Designing a minibinder against a cytochrome c domain-containing protein

The target is a cytochrome c domain-containing protein from Campylobacterales.

Target sequence: MRTFYATVALTLLTASSMLNAATYKGQKIYIETCKECHGGGQALAASKKQRIWAKMMDNQGEKLAQIHLNSKKADASWPYFNSKTYTKNAKHLEDFLVEYAADSGNVPACN

Starting binder: GKKVSIEELKKASFEFMKENGYTENAKEYAKVFFKGAEEFKEKYGTDDADEFLDNEEEAKKLYKKYAKNPKVAKNFSVALGIALIVADELQN

Every structure and every change in binding described here is a computed prediction, not a measurement.

Step 1. Are V78→N and L80→V, made together in the starting binder, bad news for binding?

Result: Yes, predicted binding suffers badly. In helix 5 of the binder, V78 rests against the target's Q66 and N70, and L80 against its K63. A polar asparagine and a shorter valine may weaken that packing, but the variant cannot be placed reliably. The starting design remains the running best.

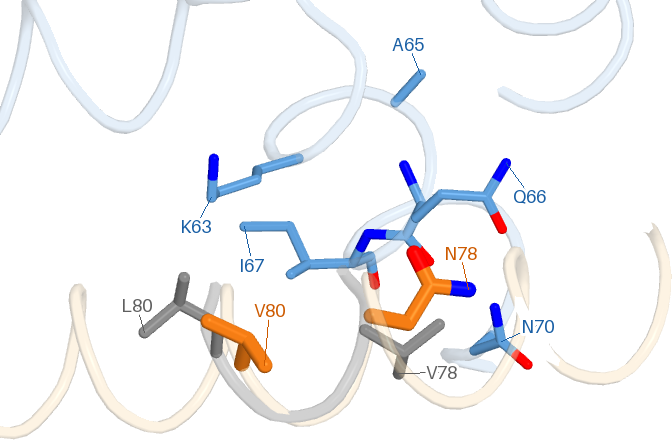
V78→N and L80→V laid onto the earlier pose near target K63, Q66 and N70, with old side chains gray, new ones orange and target residues blue. These views use one predicted model apiece and draw its polar contacts as dashes; some don't hold up in repeat predictions, and the text doesn't count them.

Step 2. If A26→Y and D54→W were the only differences from the running best, would binding stay the same?

Result: No, it is predicted to fall sharply, leaving no dependable complex. Binder A26, in helix 2, only grazes target N70, while D54, in helix 3, forms salt bridges with target R51 and K55. Tryptophan cannot supply that charge, and tyrosine may not fit. Both are dropped.

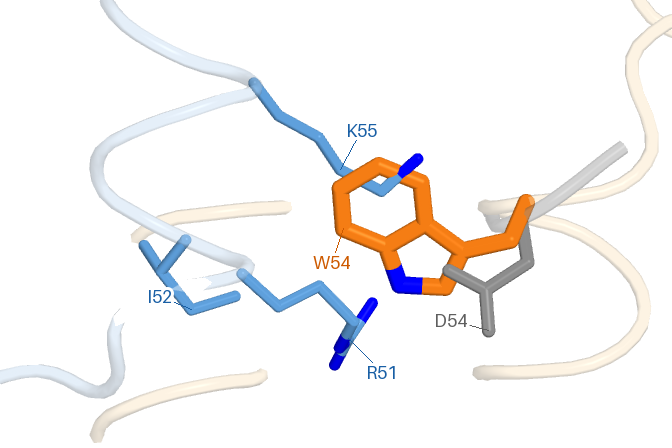
D54→W laid onto the earlier pose beside target R51, I52 and K55.

Step 3. True or false: D54→E with Q91→E strengthens binding.

Result: False; predicted binding gets much weaker. Both binder positions lie near target R51, Q91 only marginally, so acids seem a natural match. Yet no trustworthy pose emerges, and the earlier contacts do not explain why. Neither is kept.

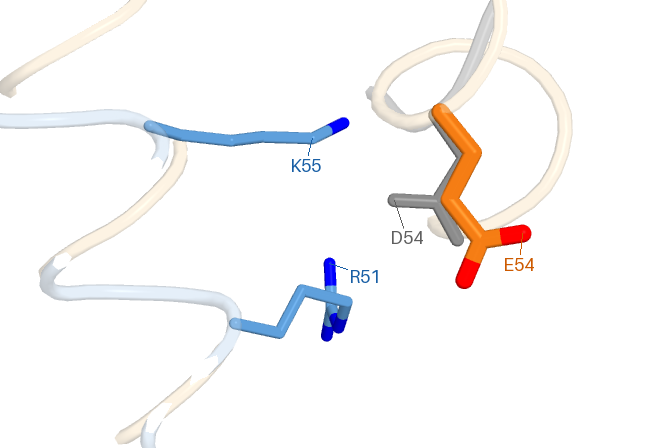
D54→E with target R51 and K55.

Step 4. What would you expect from Y22→F, A26→Y and L53→V?

Result: Expect far weaker binding. Binder Y22, in the loop after helix 1, lies against target I67, N70 and S71 and hydrogen-bonds to the I67 backbone. Phenylalanine lacks the hydroxyl for that bond. However, position 26 also grows and L53, which brushes target K55, shrinks. With the pose uncertain, the blame cannot be divided, and the set is discarded.

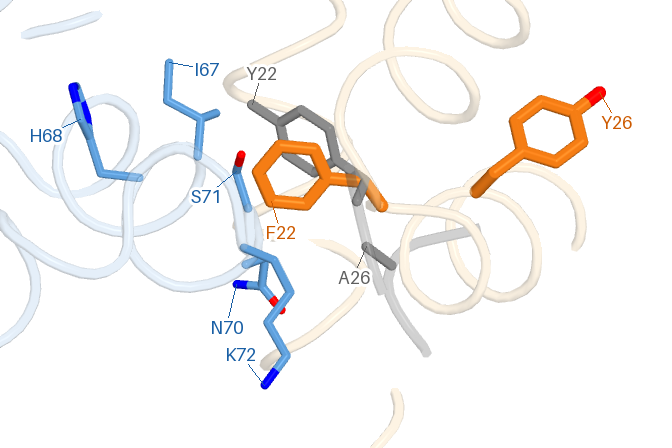
Y22→F and A26→Y laid onto the earlier pose near target I67, N70 and S71.

Step 5. Do N20→I, S77→H and L84→M spell trouble for binding?

Result: Yes, modelled binding suffers greatly, and the binder's placement becomes unclear. Its N20 hydrogen-bonds to target S71 through the backbone, S77 hydrogen-bonds to target E62, and L84 lies across target K55, M56 and K63. Replacing the small serine with a ring could disturb the fit, though any of these substitutions might be responsible. None stays.

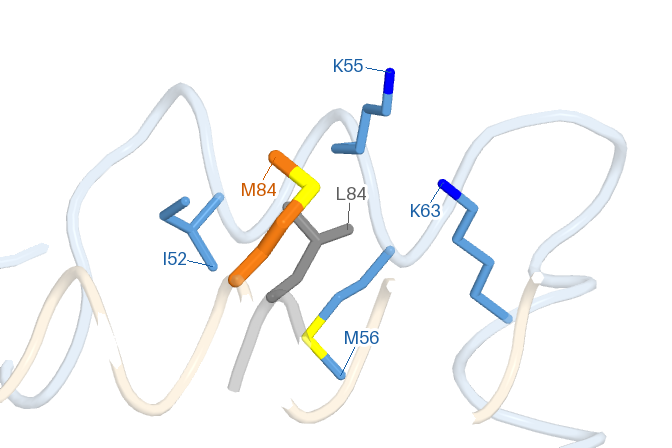
L84→M among target I52, K55, M56 and K63.

Step 6. With E19→Y, Y22→W and Y29→Q as the only differences, would binding stay the same?

Result: No, the prediction is a steep decrease, without a credible pose. Binder E19 and Y29 have only glancing contact with target K73 and N70, respectively. Y22 is more deeply involved, and tryptophan may be unable to reproduce its bond to the target's I67 backbone. The starting design stands.

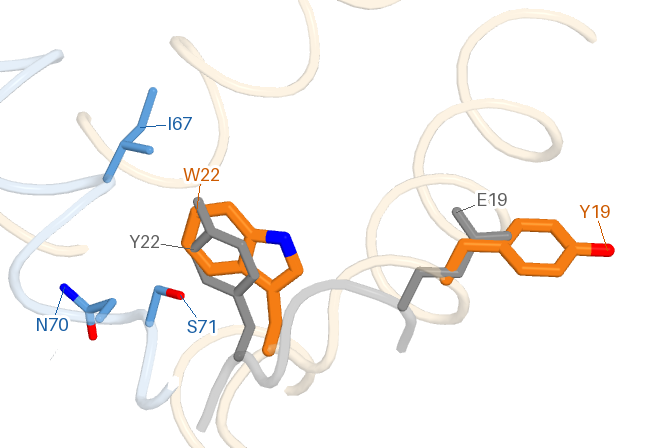
Y22→W and E19→Y with target I67, N70 and S71.

Step 7. True or false: S77→D with V78→F strengthens binding.

Result: True, predicted binding improves. Binder D77 gives up serine's hydrogen bond to target E62 and sits close to that like charge, but gains a salt bridge with target K63. F78 keeps valine's contacts with target Q66 and N70 and also reaches I67. These gains apparently outweigh the loss of backbone hydrogen bonds from binder N20, G21 and T23. This becomes the running best.

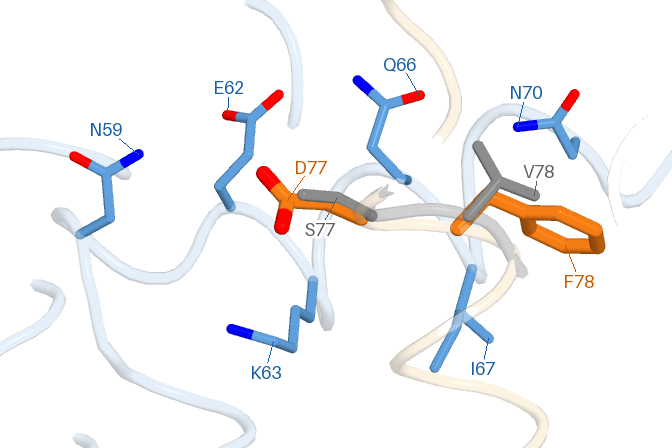
S77→D and V78→F against target E62, K63, Q66, I67 and N70.

Step 8. What would you expect from E56→M and G81→Y?

Result: Expect much weaker binding, with no settled pose. Methionine cannot make the salt bridge from binder E56, in helix 4, to target K63. Binder G81 sits just off target M56, K63 and I67, where a tyrosine ring may hold the surfaces apart. The pair is dropped.

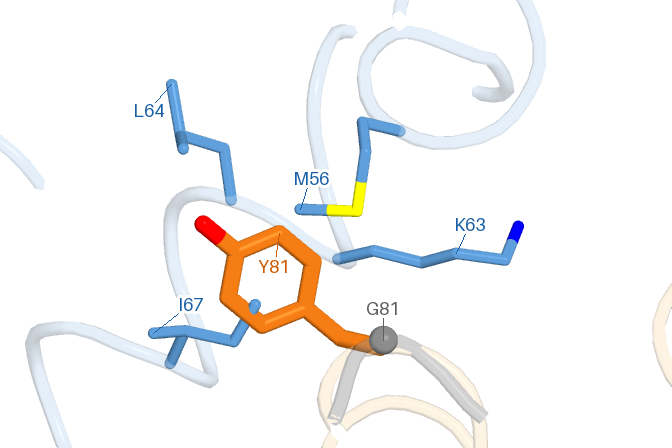
G81→Y laid onto the earlier pose near target M56, K63 and I67.

Step 9. Are A73→D and L84→E bad news for binding?

Result: No, good news: predicted binding rises. Binder position 73 has no lasting target contact before or after. E84 still lies against target K55 and M56, as leucine did, and adds salt bridges to K55 and K63. An acid between these lysines is the likelier explanation, although it is not tested alone. Elsewhere, binder N20 regains its bond to target S71, T23 and A26 settle against target K72 and N70, and binder D50 loses a salt bridge to target R51. Both substitutions join the running best.

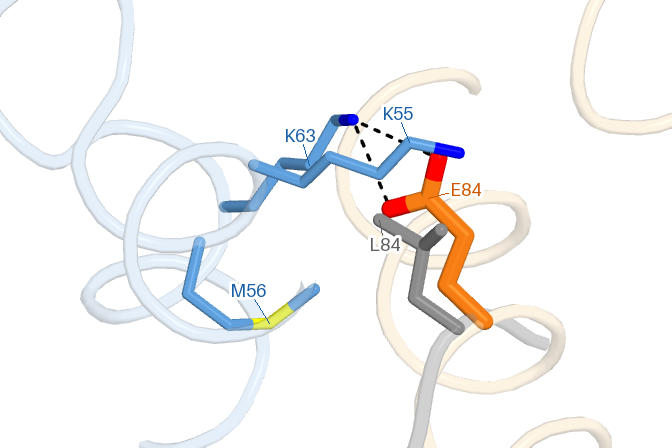
L84→E with target K55, M56 and K63.

Step 10. If only Y22→H and F78→A were changed, would binding stay the same?

Result: No, computed binding drops a long way. Binder H22 touches the same target residues as tyrosine, but its hydrogen bond moves from the backbone of I67 to that of N70. A78 reaches only target Q66, and binder E84 loses its packing against target K55 and M56. The smaller side chains may let the binder shift. The step 9 design stays.

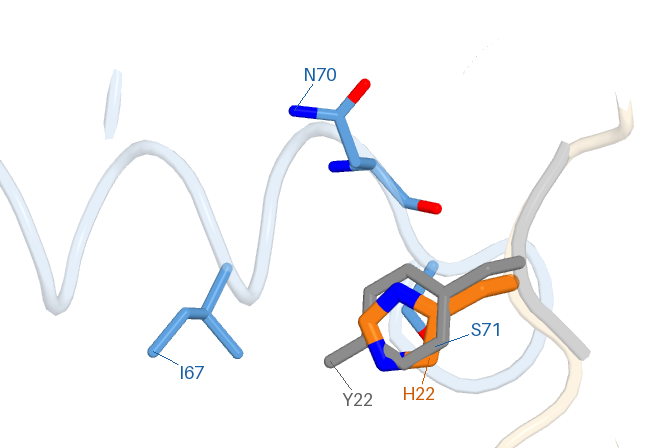
Y22→H beside target I67, N70 and S71.

Step 11. True or false: D88→S with N92→S strengthens binding.

Result: False; predicted binding is essentially unchanged. Binder S88 leans on target I52 just as aspartate did, and the terminal residue loses only a faint contact with target K49. Negative charge seems dispensable at position 88. Without a gain, the pair is not adopted.

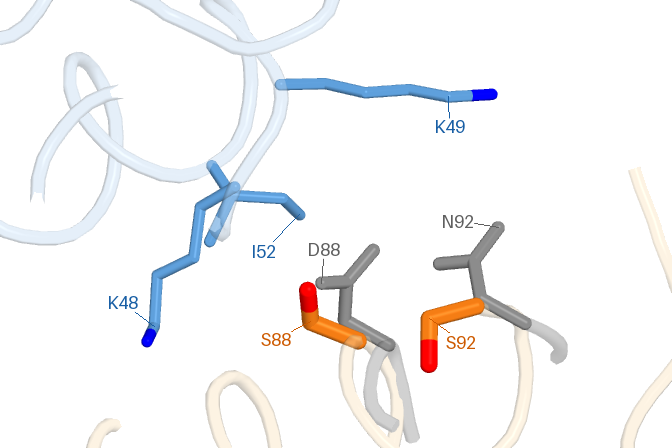
D88→S and N92→S near target K48, K49 and I52.

Step 12. What would you expect from D54→P and E84→K?

Result: Expect a large loss of binding and no convincing complex. These binder acids pair with target R51, K55 and K63. Proline removes one charge and may distort helix 3, while lysine puts a positive charge between the target's lysines. Either could explain the loss, and neither is kept.

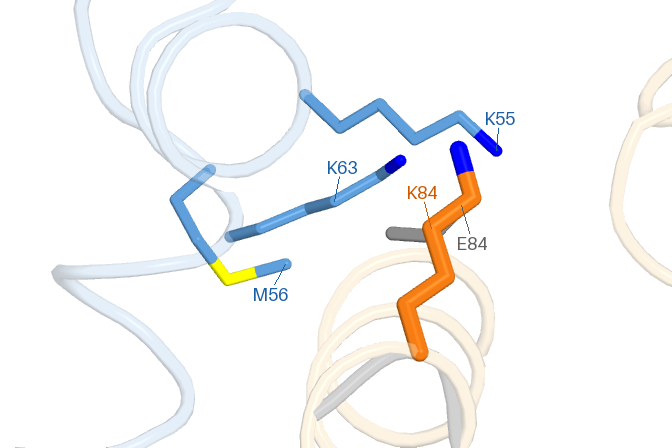
E84→K laid onto the earlier pose among target K55, M56 and K63.

Step 13. Do N75→E, D77→S and F78→A hurt binding?

Result: No, modelled binding rises. Binder position 75 makes no stable contact either way. The restored S77 rests against target K63 and Q66, plausibly relieving repulsion between aspartate and target E62. A78 only skims target Q66 and N70, while binder I85 takes over from I82 against target I67. Since F78→A is tolerated here, Y22→H looks the likelier culprit in step 10, though the neighbors differ. This is the new running best.

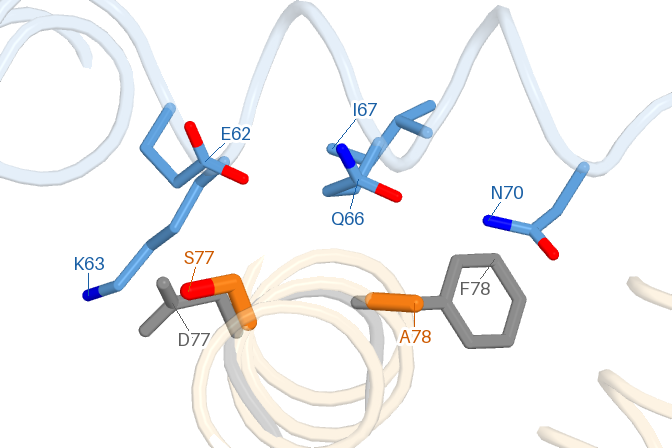
D77→S and F78→A facing target E62, K63, Q66, I67 and N70.

Step 14. With only A26→L, A78→K and I82→L changed, would binding stay the same?

Result: No, it is predicted to decrease heavily, and the pose is unresolved. Both binder alanines face target N70, so enlarging them together may crowd it. Phenylalanine did fit at 78, so size alone would not explain a problem there. Binder I82 has only slight contact with target I67. The set is discarded.

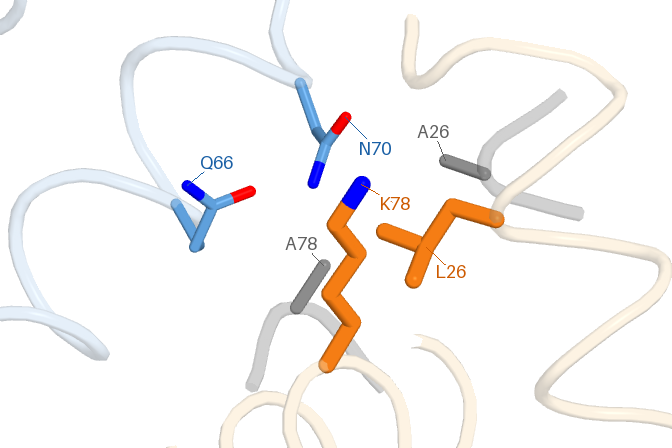
A78→K and A26→L near target Q66 and N70.

Step 15. True or false: L80→Y, I85→L and D88→R strengthen binding.

Result: False; computed binding gets far weaker, with no reliable placement. Along binder helix 5, L80 meets target K63, I85 meets M56 and I67, and D88 meets I52. The new shapes may fit poorly, and arginine may be repelled by nearby target K48 and R51. None carries forward.

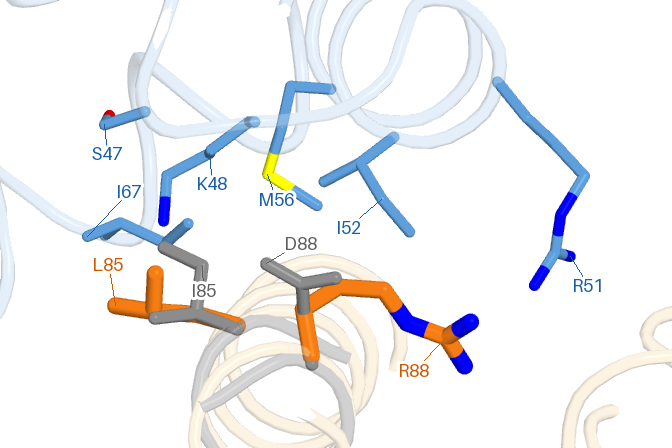
I85→L and D88→R laid onto the earlier pose near target K48, R51, I52, M56 and I67.

Step 16. What would you expect from E19→K and D54→E?

Result: Expect roughly unchanged binding. Binder residue 19 hydrogen-bonds to target K73 through its backbone, which survives the charge reversal. E54 keeps the salt bridge to target R51 but loses the one to K55. That tolerance casts suspicion on Q91→E in step 3, albeit in a different background. The step 13 design stays.

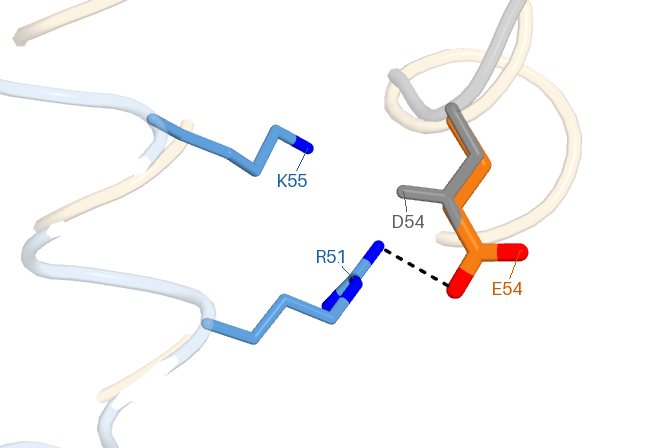
D54→E beside target R51 and K55.

Step 17. Are A78→H, E84→D and I85→N bad news for binding?

Result: Yes, predicted binding suffers severely, and no clear pose remains. Aspartate at binder 84 may be too short to span target K55 and K63. Asparagine at 85 puts a polar group against the target's hydrophobic M56 and I67, and histidine at 78 adds a ring near its Q66 and N70. Their effects cannot be separated, and all are dropped.

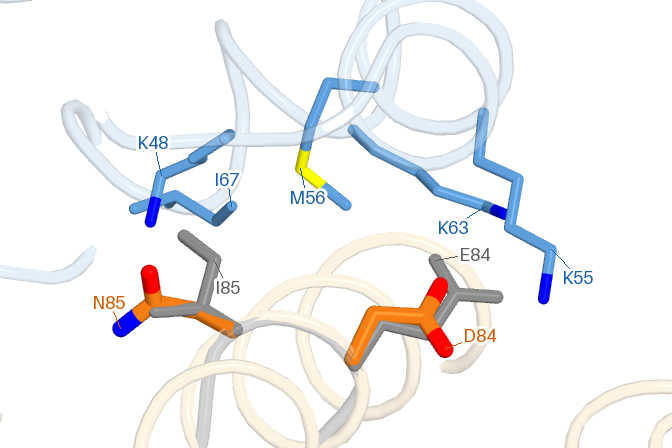
E84→D and I85→N laid onto the earlier pose near target K55, M56, K63 and I67.

Step 18. If E56→D and S77→E were the only differences, would binding stay the same?

Result: No, it is predicted to decrease, though not drastically. Binder E77 gains a salt bridge to target K63, but the shorter D56 loses its bridge to that lysine, and so does binder E84. The acids may be competing for one partner, and E77 also lies against the target's acidic E62. The pair is not kept.

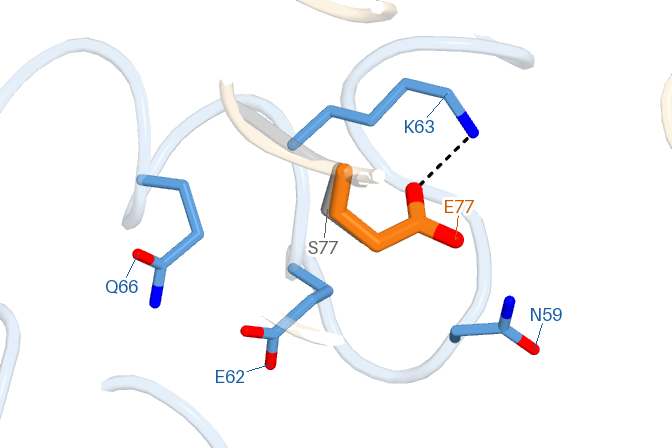
S77→E with target E62, K63 and Q66.

Step 19. True or false: A26→F with G81→L strengthens binding.

Result: False; modelled binding gets much weaker, without a dependable pose. Binder A26 already touches target N70, and G81 lies close to target M56, K63 and I67. Every variant enlarging either position fares badly, which suggests limited room, although each carries other substitutions too. Both are dropped.

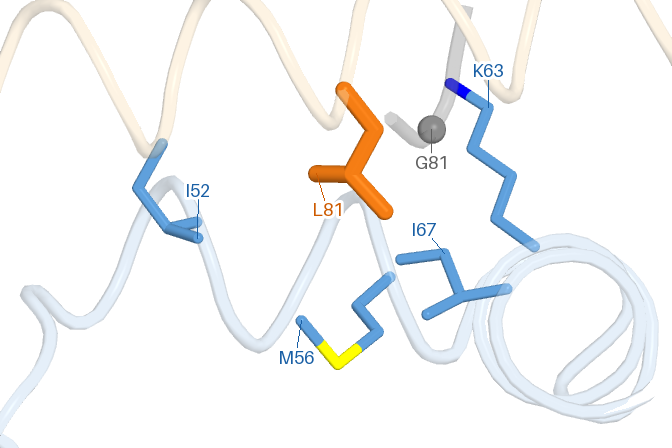
G81→L near target I52, M56, K63 and I67.

The best design overall comes from step 13. It differs from the start by A73→D, N75→E, V78→A and L84→E, with serine back at 77. It is predicted to bind far better than the start, and its interface is modelled with confidence.

Final binder: GKKVSIEELKKASFEFMKENGYTENAKEYAKVFFKGAEEFKEKYGTDDADEFLDNEEEAKKLYKKYAKNPKVDKEFSAALGIAEIVADELQN

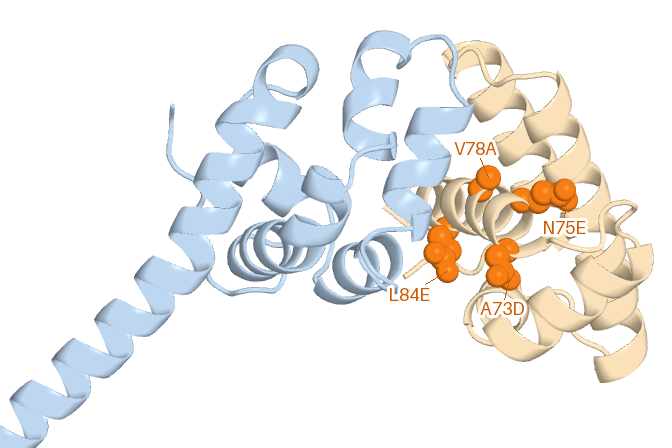
The final complex, with the target pale blue, the binder pale orange and side chains that differ from the start as orange spheres.

So what does this target want? The predictions favor well-placed acids facing its basic residues: aspartate or glutamate at binder 54 for target R51, glutamate at 56 for target K63, and glutamate at 84 spanning target K55 and K63. They also favor hydrophobic packing from binder L80 on target K63 and binder I85 on target M56 and I67. Binder residues 19 to 23 make backbone hydrogen bonds along target N70 to K73, with tyrosine preferred at 22 for its packing and its bond to the target's I67 backbone.

Small residues are favored at binder 26 and 81, and the best design pairs serine at 77 with alanine at 78, though aspartate with phenylalanine also does well. The predictions argue against bulk at 26 or 81, positive charge at 84 or 88, a polar residue at 85, and further acids crowding target K63. Because every step combines substitutions, each of these preferences remains an inference.